Target, an ArnR1-like winged helix-turn-helix domain-containing protein from Thermoproteota (possibly one domain of it): MDGMPSRRRSRARIVYEILSTLSREGSMPPTRLSYVARMPYDRFAPLLEQLAEKGLVEMYEENGRRRVRITREGLKALRELSAALQVLQKLGLDEY

Starting antibody Fv: VH: QVQLQESGPGLVKPSQTLSLTCSFSGFSVPLENMPVGWIRQPSGKGLEWLAYIDLFEEKSYNPSLKSRLTISKDTSKNQVSLKITSVTAADTAVYFCARIILPYFYYWGQGTLVTVSS VL: DIQMTQSTSSLSASVGDRVTITCRASQRIDNNLAWYQQKPGKAVKLLIYYASHLRSGVPSRFSGSGSGTDYTLTISSLQQEDFATYFCQQGYTSSLTFGQGTKLEIK

The two are predicted to dock like this:
Amino acid sequence: MDGMPSRRRSRARIVYEILSTLSREGSMPPTRLSYVARMPYDRFAPLLEQLAEKGLVEMYEENGRRRVRITREGLKALRELSAALQVLQKLGLDEY
Amino acid sequence: QVQLQESGPGLVKPSQTLSLTCSFSGFSVPLENMPVGWIRQPSGKGLEWLAYIDLFEEKSYNPSLKSRLTISKDTSKNQVSLKITSVTAADTAVYFCARIILPYFYYWGQGTLVTVSS
Amino acid sequence: DIQMTQSTSSLSASVGDRVTITCRASQRIDNNLAWYQQKPGKAVKLLIYYASHLRSGVPSRFSGSGSGTDYTLTISSLQQEDFATYFCQQGYTSSLTFGQGTKLEIK
Repeated sequence: MDGMPSRRRSRARIVYEILSTLSREGSMPPTRLSYVARMPYDRFAPLLEQLAEKGLVEMYEENGRRRVRITREGLKALRELSAALQVLQKLGLDEY
Repeated sequence: QVQLQESGPGLVKPSQTLSLTCSFSGFSVPLENMPVGWIRQPSGKGLEWLAYIDLFEEKSYNPSLKSRLTISKDTSKNQVSLKITSVTAADTAVYFCARIILPYFYYWGQGTLVTVSS
Repeated sequence: DIQMTQSTSSLSASVGDRVTITCRASQRIDNNLAWYQQKPGKAVKLLIYYASHLRSGVPSRFSGSGSGTDYTLTISSLQQEDFATYFCQQGYTSSLTFGQGTKLEIK
């Protein structure tokens, strides 16, 4: 039944972790980013596509290899998301 | 509501330079944060990728055409341009611009026909 | 460059049919493959990315599969609006290349 204590990260928390990691690392290969997100790449690819379509990350090439970096819009979104998650936690609205 | 619009000369004489522009409207992402590419299609034939320019204005070109291609972005005009020098009849095609999220083309314009004829 | 081959240039089918369109890469591309739909007078549409992921807004009757060098687009129950030309495209290398296209026509 619903109400089990097992908690999956919300999509918002996952996006926060992705953007935060890119902010700290600068860029990384998409396959390594999927490992950071704790997802197989096949499940990660639609999320990455969504972030890129919204302009929060960019996939680009460096020395023939694909990499992902955060954009200026992504950094703005990261700050807003961080603040929103903190407010939810303070209000007891329970997003891990 | 999201639209890309190609604009080109229609007719170009052999040996001249073909100039194309792509204009953008309705995107929530500004052009400086949007990679854009060009693809062409000769009549009755397949699609051929030509070039793209990323959000840092780094450029990538089809190797077989690289010496003749120049892609550029003008964010003040909200436009991306492609030039092809020394055109021949083989450059007759419909030309498309598209928003690229590497390595795929997510939003395409309607295309503009360019005919190279003397 | 990686050559993308769509061995069938034209295919006839009826509404309601299951249709399969194939695409072969000249080397392994590790699922870095997209499918596009082109209709006359309309913008080209991306249907499938990363071999099997359906783009948002694309009907669920479209699906992609394959691995290595061999990939397929399947339309499970063909509709009137599905008559179009379909292209595959590899994104494994820096030199992005397309298949020649497969035109799907009404029988």

The site combines a helical stretch of the target, Y41 to K54, with strands carrying E58 to E61, R66 and R69. CDR-H2 meets target E58 and R69, CDR-H3 spans helix and strands, and CDR-L2 lies along the helical stretch. Antibody residues are marked VH or VL and numbered sequentially along each chain; unmarked residues are the target's. Structures and binding changes alike come from computer prediction, not from experiment. Each mutant is built on and compared with the current lead, initially the starting Fv.

VH L102G, in CDR-H3, is strongly disfavored by the calculation. The leucine rests against M59, Y60 and R66, whereas the glycine mutant cannot be placed reliably on the target. Lost nonpolar surface and a looser loop are plausible causes. Leucine stays.

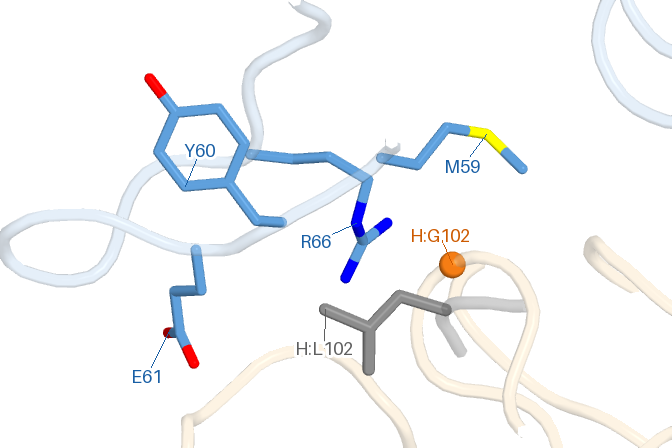
VH L102G near target M59, Y60, E61 and R66, with the old side chain gray, the new residue orange and the target blue. Here and below, any dashes link polar atoms that lie close in one sampled model; the discussion ignores those that don't recur across predictions.

VH L55S, in CDR-H2, is favored and becomes the current lead. Both residues hydrogen-bond to E58 through the backbone, but where leucine only leans on that glutamate, serine adds a side-chain hydrogen bond. A hydroxyl is probably a better neighbor for the carboxylate than a hydrocarbon.

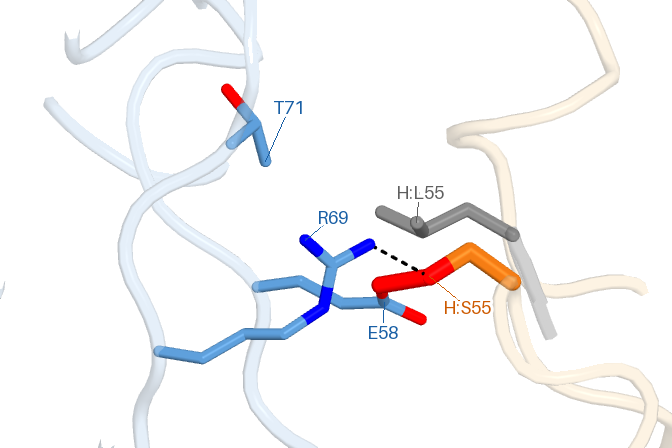
VH L55S with target E58, R69 and T71.

VH N33E, in CDR-H1, is disfavored and set aside. The asparagine only grazes T71 and E73. Glutamate forms a salt bridge with R72, and VH L102 picks up contact with R66, so the contacts do not explain the decline.

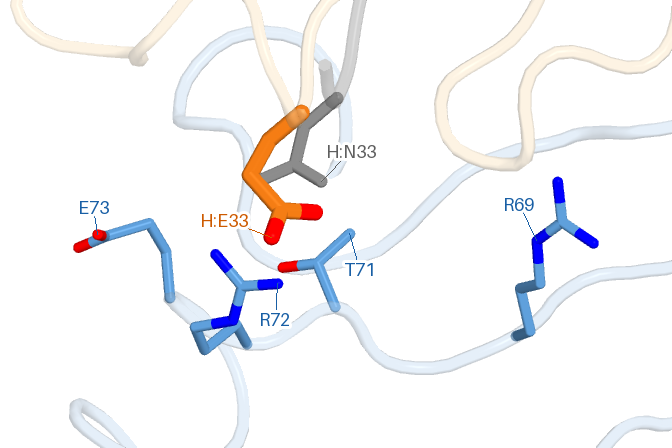
VH N33E beside target R69, T71, R72 and E73.

For VH Y52R, in CDR-H2, the calculation favors the mutant. The tyrosine's hydrogen bond to E61 becomes a salt bridge, and VH L102 gains contact with R66. A positive charge plausibly suits these strands, which present both E58 and E61. The swap is carried forward.

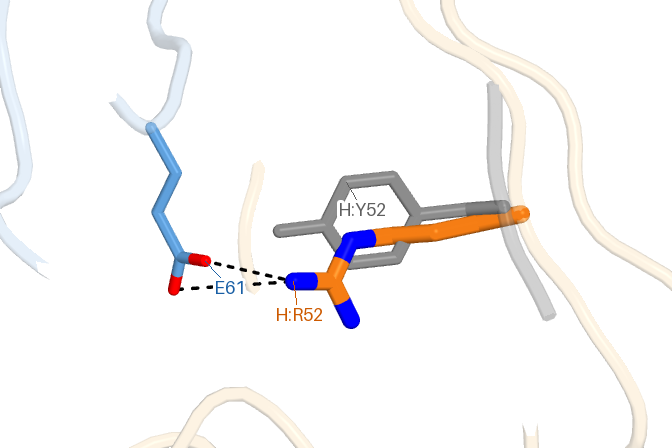
VH Y52R and target E61.

VH P35K with VL H53V makes no appreciable difference. In CDR-H1, lysine keeps the proline's contact with E58 and adds a hydrogen bond to the M59 backbone. In CDR-L2, valine still touches P46 but cannot make the histidine's hydrogen bonds to D42. Among other shifts, VH E58 gains a salt bridge to R69 while VH R52 loses its bridge to E61. Gains and losses may cancel, and neither swap is kept.

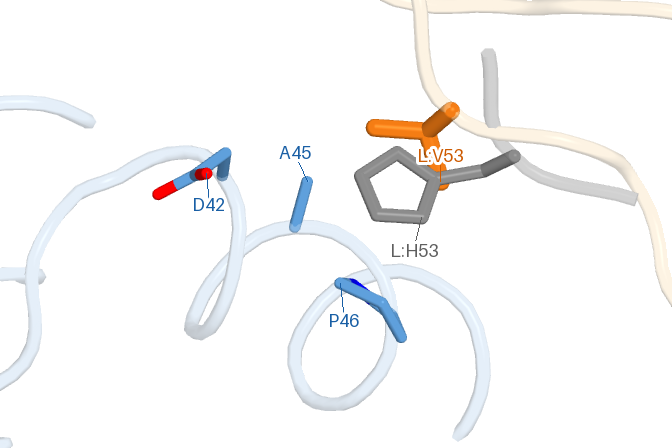
VL H53V with target D42, A45 and P46.

VH S55E with VH P103Q is heavily disfavored. In the current lead, the serine hydrogen-bonds to E58 and R69, and the CDR-H3 proline lies against R66. The mutant yields no trustworthy model of the complex. Repulsion from E58 or a change in loop shape could contribute, but the swaps cannot be judged separately. Both are dropped.

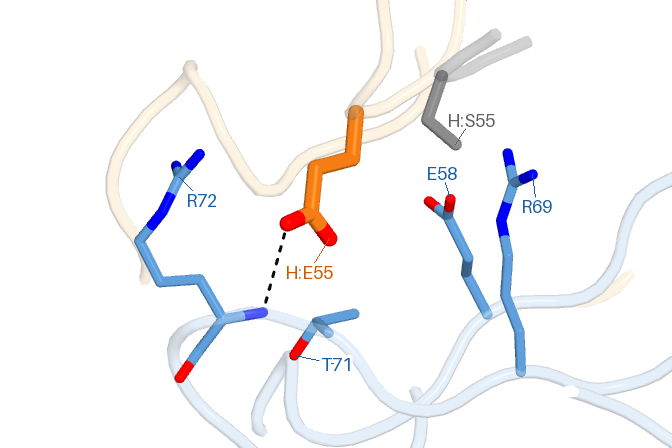
VH S55E near target E58, R69, T71 and R72.

VH N33D comes out about level with the current lead. Asparagine touches T71, while aspartate sits against the like-charged E73 at no evident cost. Neither acid tried at this position helps, and asparagine remains.

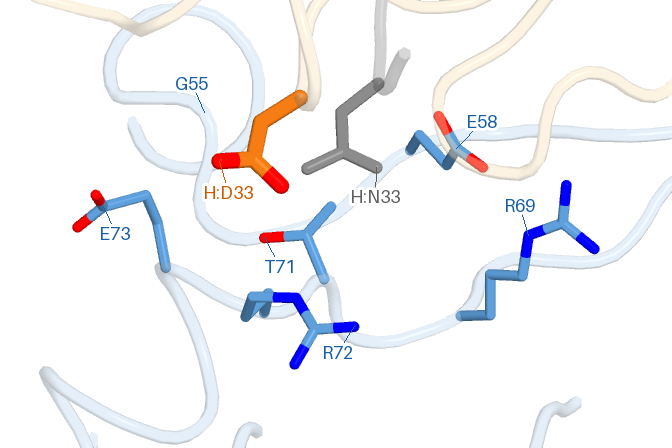
VH N33D amid target residues including T71, R72 and E73.

VH D54N with VH P103M is favored by the calculation, and both swaps enter the current lead. The aspartate only brushes E58 and Y60, whereas asparagine settles against E58, perhaps because charge repulsion is gone. Methionine exchanges the proline's contact with R66 for a nonpolar one with M59. Nearby, VH F56 gains contact with E58 and T71, and VH E58 pairs with R69. Lost are the VH R52 bridge to E61, the VH S55 bond to R69 and the VH V29 contact with G55. The credit belongs to the pair, since neither swap is tested alone.

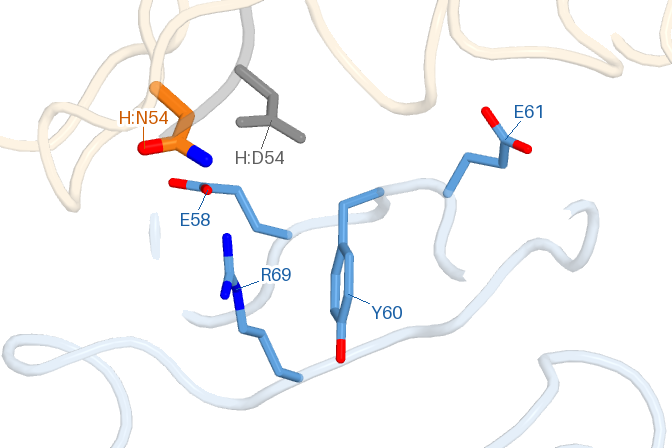
VH D54N with target E58, Y60, E61 and R69.

Combining VH V29L with VL N32Y leaves predicted binding much the same. In CDR-H1, the longer leucine reaches G55 as well as K54. In CDR-L1, tyrosine gives up the asparagine's hydrogen bond to R66 and lies across both R66 and M59. The backbones of VL G91 and VL Y92 gain bonds to R66, while that of VL S94 loses one to E61. The rearrangement brings no net benefit and is not retained.

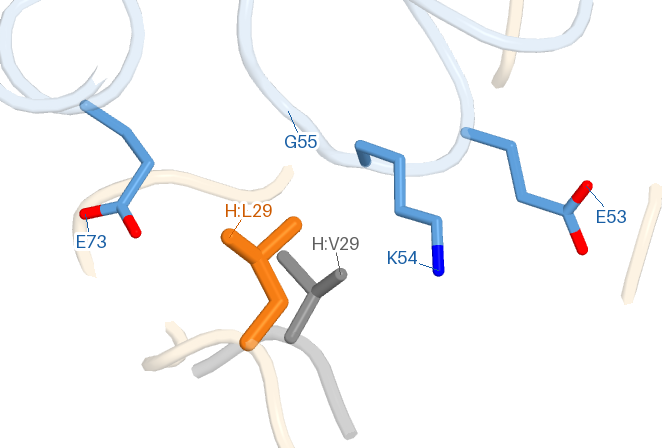
VH V29L beside target E53, K54, G55 and E73.

VH S55L with VL H53I is disfavored by a wide margin, and the current lead stands. Leucine touches E58 and T71 but lacks the serine's hydrogen bonds to E58. Isoleucine reaches only P46, where histidine also meets D42 and A45, and VH F56 loses T71. Either swap could be responsible on this evidence alone.

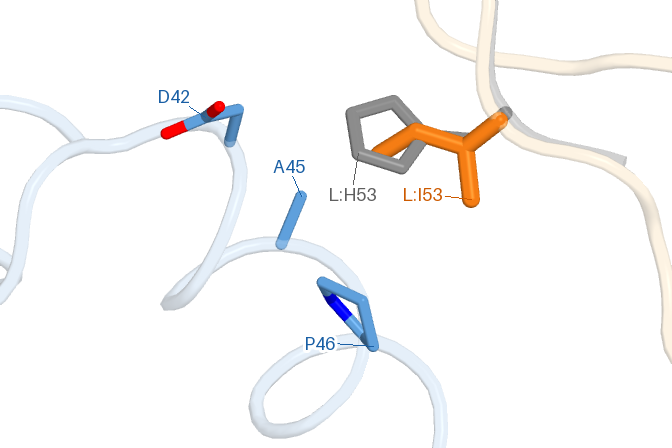
VL H53I with target D42, A45 and P46.

VH S55D is disfavored and discarded. The serine's hydrogen bonds to E58 give way to a carboxylate close to that same acid, and VH F56 again leaves T71. Replacing a hydrogen-bond donor with a repelling charge is the likely cost.

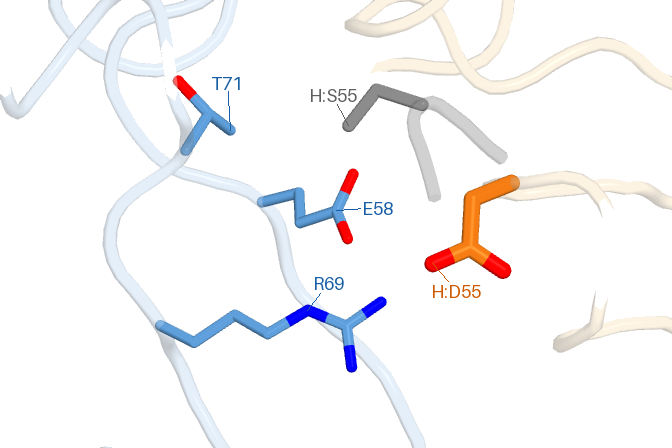
VH S55D near target E58, R69 and T71.

VL Y50M, in CDR-L2, is essentially neutral. Methionine preserves the contact with Y41 and extends to A45, while VL H53 gains a hydrogen bond to D42 and VH F56 loses T71. An aromatic ring seems unnecessary for covering Y41, though the current lead keeps its tyrosine.

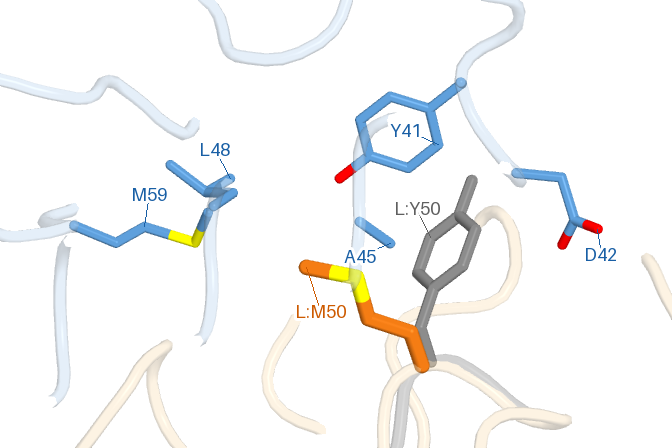
VL Y50M among target Y41, D42, A45, L48 and M59.

With VH S55L alone, the calculation strongly disfavors the mutant. Leucine retains the backbone hydrogen bond to E58 and touches E58 and T71, but the side-chain bond is gone, which points to the hydroxyl as the useful feature. This swap could account for the earlier result with VL H53I, although that does not show isoleucine to be harmless. Serine stays.

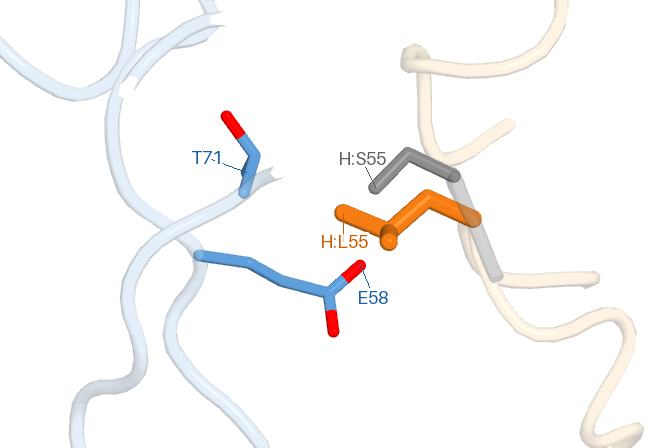
VH S55L with target E58 and T71.

VH N54Q with VH S55Y is disfavored. Glutamine trades contact with E58 for a hydrogen bond to the M59 backbone. Tyrosine keeps the backbone bond to E58, spreads over E58, T71 and R72, and bonds to the R72 backbone. Gains elsewhere include a salt bridge from VH E32 to R72. These apparently fail to offset losing the serine's side-chain bond to E58 and the VH F56 contacts with E58 and T71. Each swap's share is unknown, and neither is adopted.

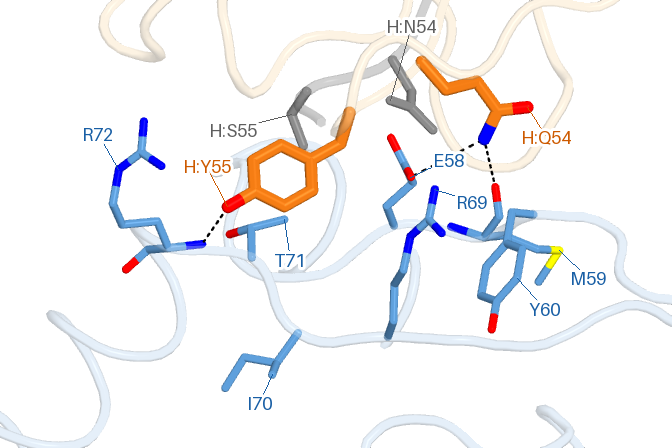
VH N54Q and VH S55Y with target residues including E58, M59, T71 and R72.

VL Y49F, a framework swap, is neither favored nor disfavored. Phenylalanine keeps the contact with E49 and adds A45, while VH F56 slips off T71. The hydroxyl appears dispensable here, and the current lead is unchanged.

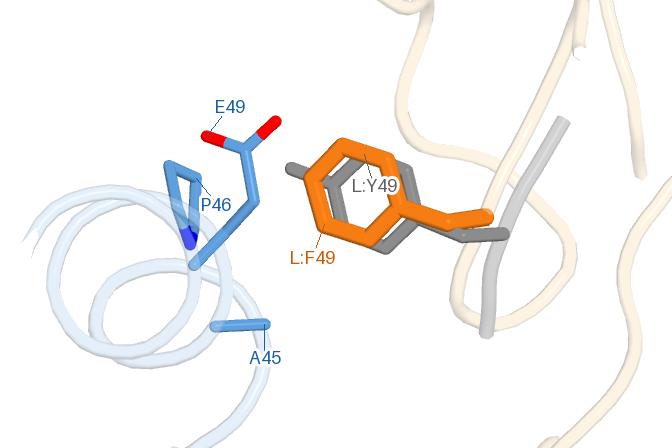
VL Y49F beside target A45, P46 and E49.

The best design overall carries VH Y52R, VH D54N, VH L55S and VH P103M. The calculation strongly favors it over the start, and its interface is modelled with confidence.

Final Fv: VH: QVQLQESGPGLVKPSQTLSLTCSFSGFSVPLENMPVGWIRQPSGKGLEWLARINSFEEKSYNPSLKSRLTISKDTSKNQVSLKITSVTAADTAVYFCARIILMYFYYWGQGTLVTVSS VL: DIQMTQSTSSLSASVGDRVTITCRASQRIDNNLAWYQQKPGKAVKLLIYYASHLRSGVPSRFSGSGSGTDYTLTISSLQQEDFATYFCQQGYTSSLTFGQGTKLEIK

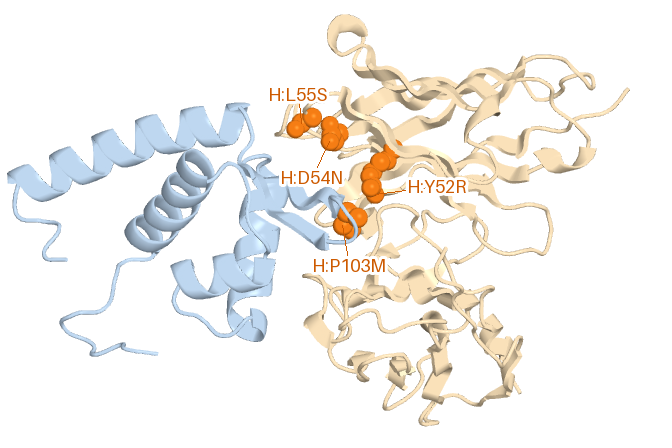
The final complex, with the target pale blue, the Fv pale orange and side chains that differ from the start as orange spheres.

Against this target, the predictions favor a CDR-H2 that complements the acidic strands. The clearest preference is serine at VH 55, bonding to E58 through both backbone and side chain. Arginine is favored over tyrosine at VH 52, although its bridge to E61 is absent from the final model. Neutral VH N54 and nonpolar VH M103 are favored as a pair. In CDR-H3, VH L102 supplies a hydrophobic side chain that ends up against L48, E49, A52 and M59. Other modelled contacts, untested by swaps, include VH F56 and VH E58 with R69, and VH R99, VH Y106 and VH Y107 with the helix at E49 and E53. VL 49 and VL 50 tolerate phenylalanine and methionine, respectively, without gain.

The predictions argue against glycine at VH 102, leucine or aspartate at VH 55, and glutamate at VH 33. Glutamate and tyrosine at VH 55 are also suspect, though seen only in double mutants. Extra contacts alone are a poor guide, as both mutants that gain a salt bridge to R72 are disfavored.